User: The target is a cyclophilin-like domain-containing protein from Pseudomonadota: MLGKLLAMAQRISTHPFQRRALAGVALAFTLAAGVMPATTFAQQGPMEIHLHIDGAIATATLDNNAAARDFVAQLPLSLTLQNYAEIERIATLPRKLSVDGAPAGITPKTGDINYYAPWGNLAIFVGDDAYARGLVRLGRVDTGLPALQHQGPLKVRIERACD

The starting design is a 77-residue minibinder: MKKITETIKAYENKKGVRAVLISDEDDFEIRAMGANGSPEFYIKSPDEEALEKFEAFIEEHDAELVSEEEQEFEEDE

A model of the two together, with the target as the first chain:
């Protein structure tokens, strides 16, 4: 019964809430002044990124949404992708992404680059899965997906293609 | 366009174990990951037994509630 399940869920939530002191890690994204000014507006269409995996390169195109823009603002990133559920390659992002305007969930497809909002992790799909709540699409792998299909952990450097 | 409000309860321990409970007014979803990044479970619309396993997992690993947030999402058009 839903009411009993709600009571069980509330029992879990009665643990004391502890706030971790997050030491502010300033990720300095330094852009040379005067190089490619106002490029954000000129590139508001699909933005290409590169993923370097051991010596292979995958390319991907990002969607134009709030989460994808927040993701790009954190680049470049060095991440270690872990396997999750065989078909996901996941890594926690340094900062959570905005989910403004995102649907409640999506049905992920092979090649999707997604964000799982509840854990704040990047999730690259190397297989299809059923509809998932909290999953937000960032974009898609265009080339080089086989490099991401290897069993993890995978060390990946992600950067904008125009860098 | 309709908005769906979800409550997200995230749990962690110092070893990197993670769990999350996502709820709205109608339903729940639970997910957990072990310290090495391996999936422990991912259950949509869990029954009582699954919620008890979630609670036992939290207790077994001394995972603590580290955030409780409300997020708004939009239904597809």
């Amino acid at each position: 019964m839903l009411g009993k399940l709600l009571a069980m869920a509330q029992r879990i939530s009665t643990h004391p809430f502890q706030r971790r002191a997050l030491a502010g890690v300033a990720l300095a994204f330094t852009l040379a002044a005067g190089v490619m000014p106002a490029t954000t507006f000129a590139q508001q269409g699909p933005m290409e990124i590169h993923l370097h995996i051991d010596g292979a390169i995958a390319t991907a195109t990002l969607d134009n949404n709030a989460a994808a823009r927040d993701f790009v603002a954190q680049l470049p990133l060095s991440l270690t992708l872990q396997n999750y559920a065989e078909i996901e390659r996941i890594a926690t992002l340094p900062r959570k992404l905005s989910v403004d305007g995102a649907p409640a969930g999506i049905t992920p497809k092979t090649g999707d680059i997604n964000y799982y909002a509840p854990w704040g992790n990047l999730a690259i799909f190397v297989g299809d899965d059923a509809y998932a709540r909290g999953l937000v699409r960032l974009g898609r792998v265009d080339t080089g997906l086989p490099a991401l299909q290897h069993q993890g952990p995978l060390k990946v450097r992600i950067e904008r293609a125009c860098d | 366009m309709k908005k769906i409000t979800e409550t997200i309860k995230a749990y962690e321990n110092k070893k990197g174990v993670r769990a999350v409970l996502i709820s709205d007014e109608d339903d729940f979803e639970i997910r957990a990951m072990g310290a090495n990044g391996s999936p422990e479970f991912y259950i949509k619309s869990p029954d009582e037994e699954a919620l008890e396993k979630f609670e036992a997992f939290i207790e077994e690993h001394d995972a603590e509630l580290v955030s409780e947030e409300e997020q708004e999402f939009e239904e597809d058009e």

Where does it sit?

Advisor: The binder's strands lie against the target's Y84, E88, Y116, P118, W119 and R133, while its helix meets the target's N-terminal helix around L5 and M8. All structures and effects here come from computational prediction, not measurement. Each step is compared with the parent, the best design so far.

User: Should D to N at position 26 and F to Y at position 54 go into affinity maturation?

Advisor: No; they are predicted to undermine binding. The binder's loop residue D26 grazes the target's L2, and its helical F54 rests against the target's I12. A hydroxyl may suit that greasy contact poorly, but the variant has no reliable placement to check.

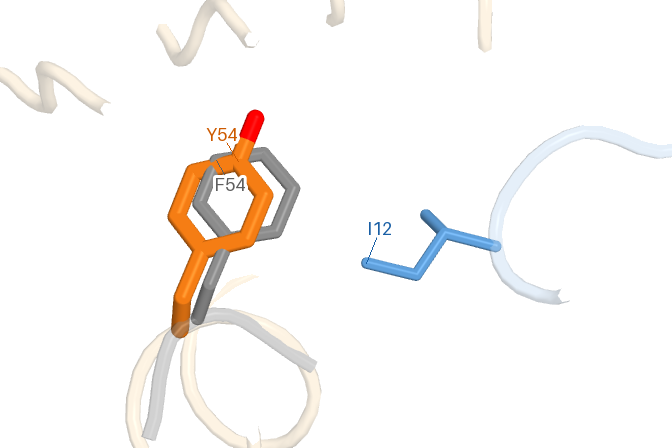
F to Y at position 54 beside the target's I12, with the old side chain gray, the new one orange and target residues blue. Throughout, dashed lines are the polar contacts of just the one model drawn; the text counts only contacts that most of the models share.

User: What would you anticipate from R to Q at position 31 with S to T at position 67?

Advisor: A predicted decline. In the binder's third strand, R31 lies against the target's Y84, Y116 and W119 and forms a salt bridge with E88, whereas S67 has no lasting contact. The new pose is uncertain, but glutamine's lack of charge and shorter reach are the likelier cause.

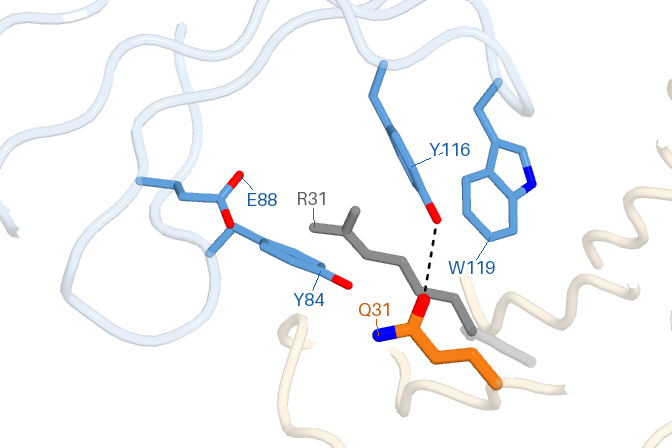
R to Q at position 31, with the target's Y84, E88, Y116 and W119.

User: Rate L to A at position 21 with L to F at position 51.

Advisor: Harmful, by prediction, with no dependable pose. The binder's strand residue L21 meets the target's A9, and its helical L51 meets the target's L5 and M8. Shrinking one and enlarging the other may spoil the hydrophobic fit.

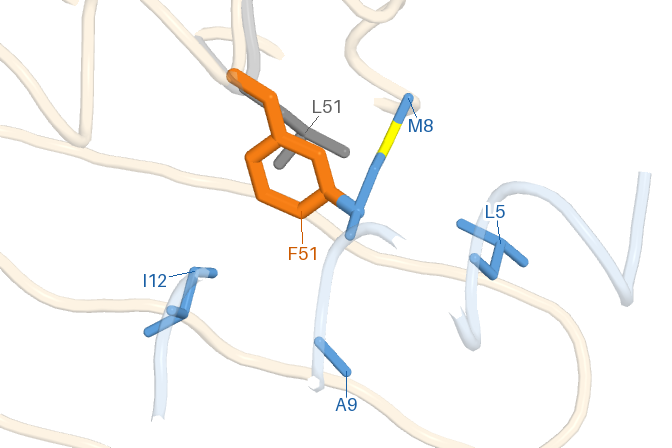
L to F at position 51, with the target's L5, M8, A9 and I12.

User: Does E to R at position 12 reduce affinity?

Advisor: No, predicted affinity stays about level, so the parent stands. This first-strand position goes from no stable contact to brushing the target's W119. The binder's E40 and F41 replace its P39 against the target's Y84, with no evident net gain.

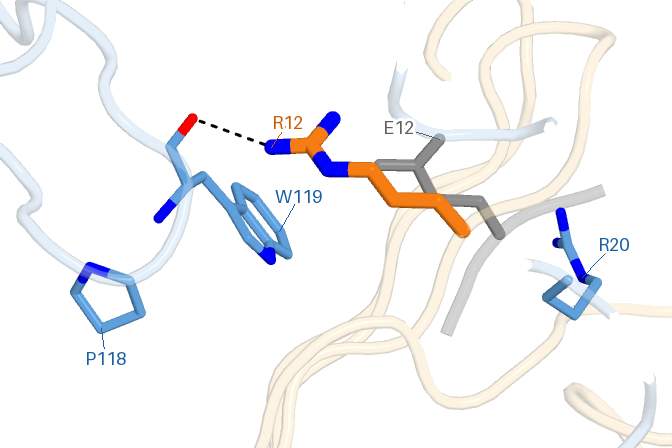
E to R at position 12, with the target's R20, P118 and W119.

User: Do L to F at position 21 and D to E at position 26 reduce binding?

Advisor: No, modelled binding holds, though the pair is not kept. Phenylalanine reaches the target's I12 as well as A9, and glutamate still only skims L2. The binder shifts: its Y42 gains the target's Y84, while its Y11 and K44 lose contacts, perhaps cancelling any benefit.

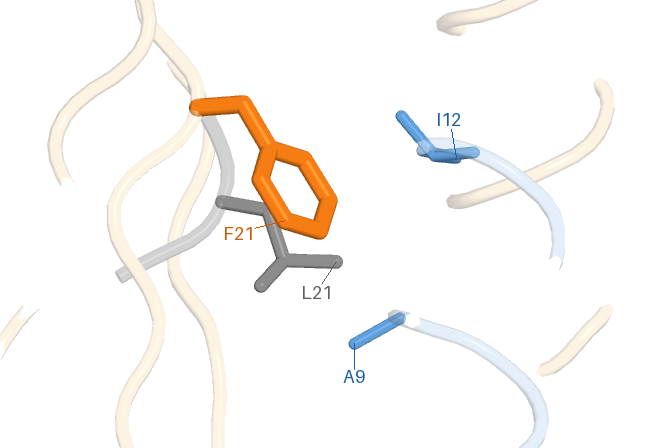
L to F at position 21, with the target's A9 and I12.

User: Should K to Y at position 9 and E to R at position 52 go forward?

Advisor: No; they appear to weaken predicted binding. The binder's first-strand K9 lightly meets the target's A9, and its helical E52 lies against the target's M8. The variant cannot be placed reliably, and these contacts do not explain the loss.

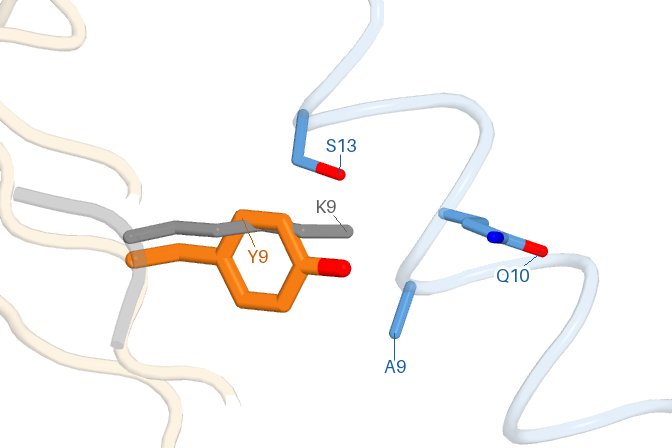
K to Y at position 9, with the target's A9, Q10 and S13.

User: What would you expect from D to P at both positions 26 and 47?

Advisor: A steep predicted decline, with the pose unresolved. These binder loop residues only graze the target's L2 and L5, respectively. Proline restricts the backbone and removes its amide hydrogen, so distorted loops are a plausible cause.

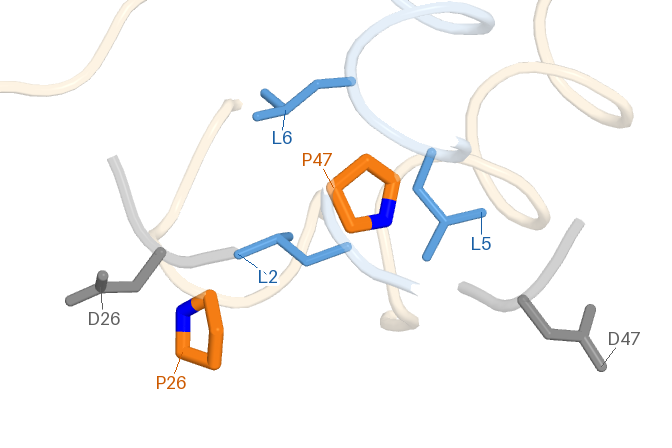
D to P at positions 26 and 47, overlaid on the parent's pose, with the target's L2, L5 and L6.

User: Rate K to I at position 9.

Advisor: Most likely neutral in the prediction, and not kept. Isoleucine trades a faint contact with the target's A9 for a hydrophobic one with its M8. The binder shifts and exchanges other contacts too, including losing the salt bridge from its E6 to the target's R133.

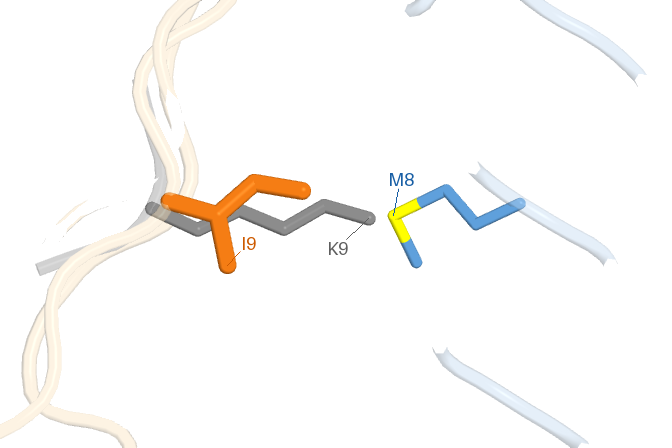
K to I at position 9 beside the target's M8, with the old binder overlaid on the new pose.

User: Do L to M at position 65 and S to Q at position 67 reduce affinity?

Advisor: Yes, predicted affinity falls. Both lie in the binder's fifth strand, where L65 skims the target's S13, H15, P16 and F17, and S67 has no regular partner. The new placement is uncertain, and such light contacts offer no explanation.

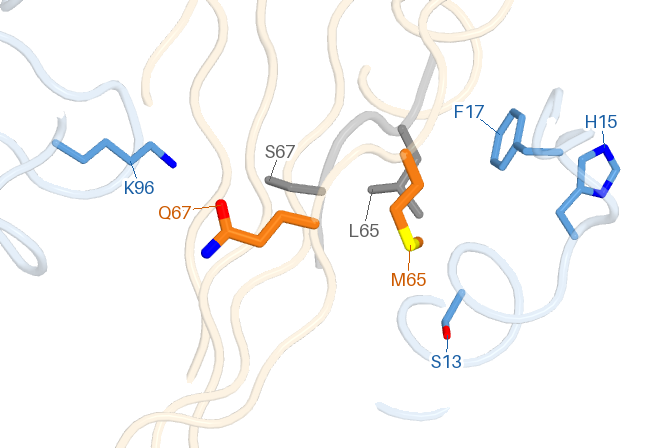
L to M at position 65 and S to Q at position 67, with the target's S13, H15, F17 and K96.

User: Do V to M at position 20 and Y to D at position 42 reduce binding?

Advisor: Yes, predicted binding drops sharply, leaving no trustworthy pose. The binder's second-strand V20 nestles against the target's Y116, P118 and W119, where methionine may be too long. Aspartate also puts a charge in the binder's fourth strand, where Y42 brushes the target's Y84 and A132. Either could be responsible.

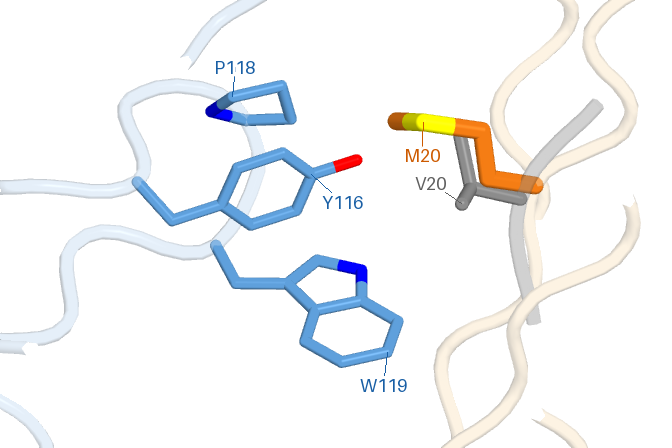
V to M at position 20, with the target's Y116, P118 and W119.

User: Should N to I at position 13 and E to P at position 29 go into maturation?

Advisor: No; they are predicted to undermine binding severely. The binder's N13 has no lasting contact, and its E29 just reaches the target's R133. The pose is unresolved, but proline may disrupt the third strand's backbone hydrogen bonding.

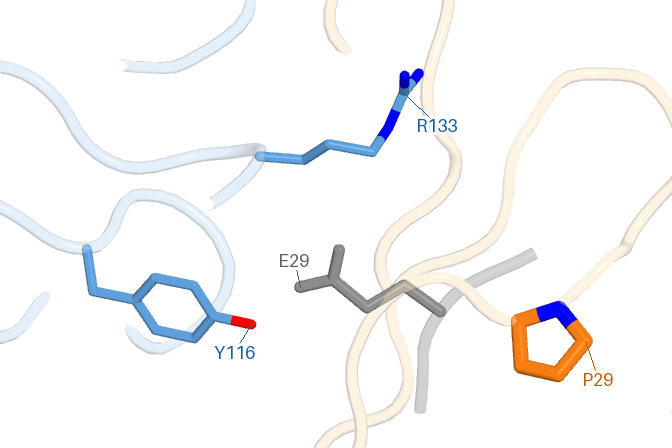
E to P at position 29, overlaid on the parent's pose, with the target's Y116 and R133.

User: What would you anticipate from E to K at position 6 with R to K at position 18?

Advisor: A large predicted decline, with no reliable placement. The binder's first-strand E6 forms a salt bridge with the target's R133, which lysine would probably repel. Its second-strand R18 hydrogen-bonds to the target's T92 and lies against W119, which lysine may do less well without arginine's flat guanidinium group.

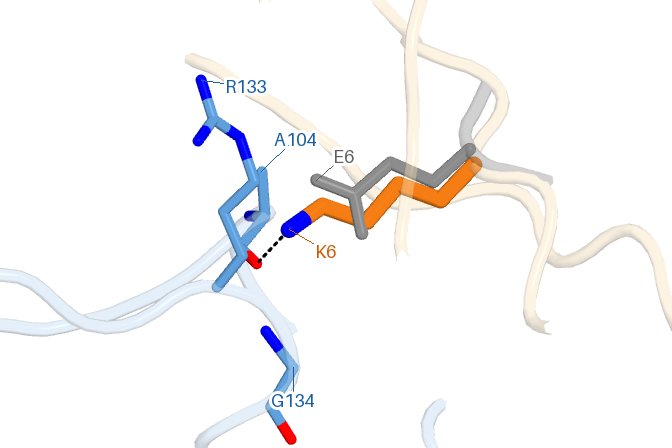
E to K at position 6, with the target's A104, R133 and G134.

User: Rate K to R at position 44.

Advisor: Strongly beneficial, by prediction, and it becomes the parent. In the binder's fourth strand, lysine hydrogen-bonds to the backbone of the target's Y131. Arginine keeps that, adds a salt bridge with D129, and both rests on A130 and bonds to its backbone. Its broad spread of hydrogen-bond donors seems well suited to this loop.

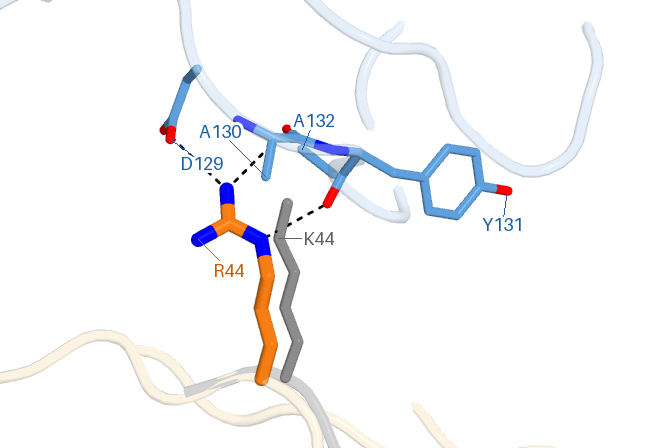
K to R at position 44, with the target's D129, A130, Y131 and A132.

User: Do R to M at position 18 and V to W at position 20 reduce affinity?

Advisor: Yes, predicted affinity falls heavily, and the pose is uncertain. Methionine cannot reproduce the binder's R18 hydrogen bond to the target's W119 backbone. Tryptophan probably crowds the space that valine fills against the target's Y116, P118 and W119.

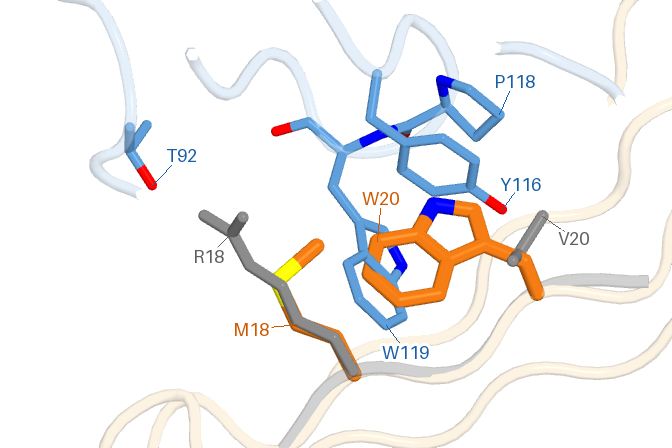
R to M at position 18 and V to W at position 20, overlaid on the parent's pose, with the target's T92, Y116, P118 and W119.

User: Do E to Y at position 6 and E to L at position 74 reduce binding?

Advisor: No, predicted binding rises greatly, and both join the parent. Tyrosine gives up the salt bridge to the target's R133 but lies against R133 and A104, hydrogen-bonding to the A104 backbone. The binder's D27 and E29 now form salt bridges with R133.

Fifth-strand position 74, previously without a stable contact, settles against the target's G101 and A102 and pairs backbone to backbone with A102 and A104. Less charged, more hydrophobic side chains may suit this small-residue loop, though neither substitution can be credited alone.

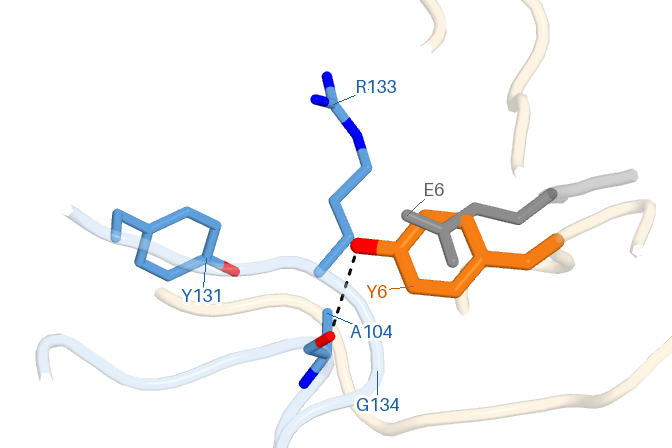
E to Y at position 6, with the target's A104, Y131, R133 and G134.

User: Should R to M at position 18 and V to A at position 20 go forward?

Advisor: No; they seem to weaken predicted binding. Both still touch the target's W119, but methionine loses arginine's hydrogen bonds to T92 and the W119 backbone, and alanine loses P118. A new bond from the binder's A19 backbone to the target's W119 apparently does not compensate.

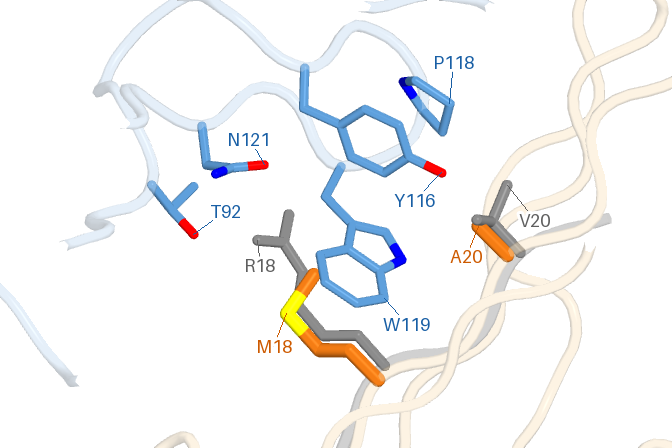
R to M at position 18 and V to A at position 20, with the target's T92, Y116, P118, W119 and N121.

User: What would you expect from E to M at position 40 with R to E at position 44?

Advisor: A large predicted decline. Both fourth-strand positions disengage, 40 from the target's Y84 and A85, and 44 from its D129, A130 and Y131. Glutamate probably repels D129 and cannot donate arginine's hydrogen bonds, though methionine may contribute to the loss.

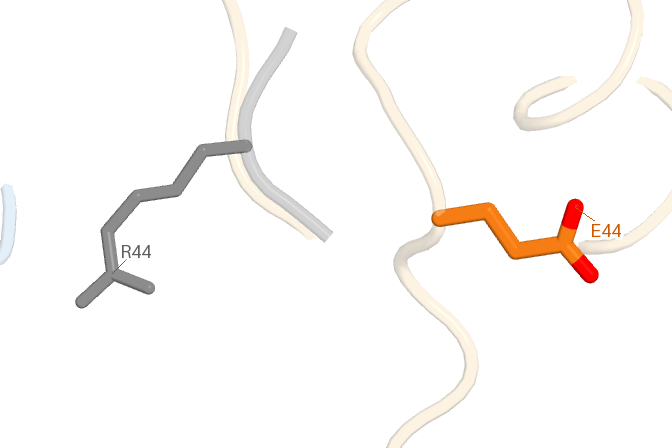
R to E at position 44, with the old binder overlaid on the new pose and no target residue near enough to draw.

User: Rate I to M at position 8 with V to A at position 20.

Advisor: Beneficial, by prediction, and both are kept. In the binder's first strand, methionine reaches the target's A117 as well as P118. Alanine keeps W119 and loses P118, which the binder's I22 now touches, while its A19 backbone again bonds to the target's W119. Since the same alanine fares worse alongside methionine at 18, retaining R18, adding methionine at 8, or both probably make the difference.

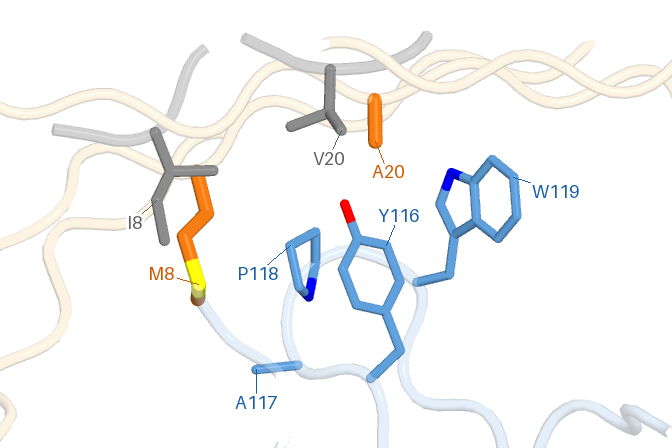
I to M at position 8 and V to A at position 20, with the target's Y116, A117, P118 and W119.

User: Do D to Y at position 27 and E to V at position 29 reduce affinity?

Advisor: Yes, predicted affinity drops steeply. These binder loop and strand positions still touch the target's R133, but both salt bridges and a hydrogen bond to its backbone disappear. The binder shifts, and its E40 leaves the target's Y84 and A85. Nonpolar contact with R133 seems a poor replacement for charge pairing here.

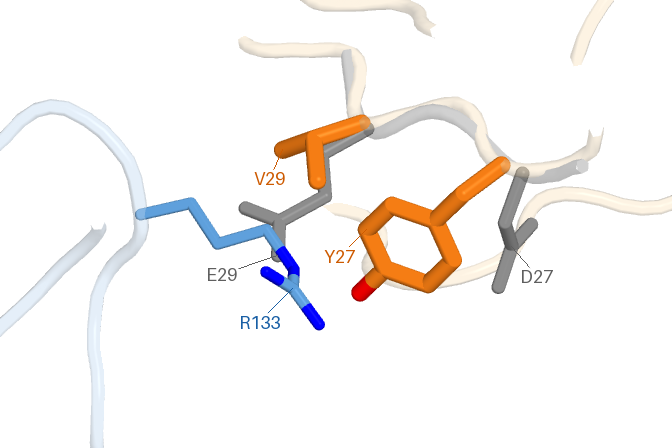
D to Y at position 27 and E to V at position 29 beside the target's R133, with the old binder overlaid on the new pose.

User: Which design is best overall?

Advisor: The one carrying Y6, M8, A20, R44 and L74, which has a confidently modelled interface and far better predicted binding than the start: MKKITYTMKAYENKKGVRAALISDEDDFEIRAMGANGSPEFYIRSPDEEALEKFEAFIEEHDAELVSEEEQEFLEDE

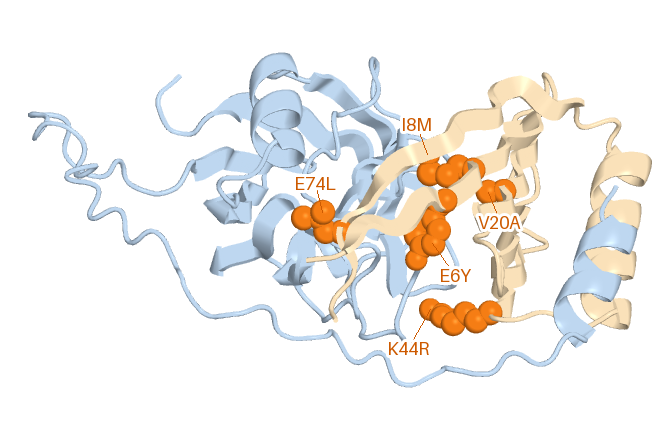
The final complex, with the target pale blue, the binder pale orange and the substituted side chains as orange spheres.

User: What does this target want from a binder?

Advisor: The predictions favor arginine at binder position 44 for the target's D129 to Y131 loop, the only gain traced to a single substitution. They also favor arginine at 18 for the target's T92 and W119, and at 31 for its E88 and neighboring aromatics. Around the target's R133, they favor acids at binder positions 27 and 29, with tyrosine at 6.

Hydrophobic contact comes from the binder's M8 and a small residue at 20 against the target's A117 to W119 loop, and from its F73 and L74 along the target's V99 to A104 stretch.

Though drawn from paired substitutions, the predictions argue against bulk at binder position 20, lysine at 6, an acid at 44, proline at 29 or in the loops at 26 and 47, and removing the charges at 18, 27, 29 and 31.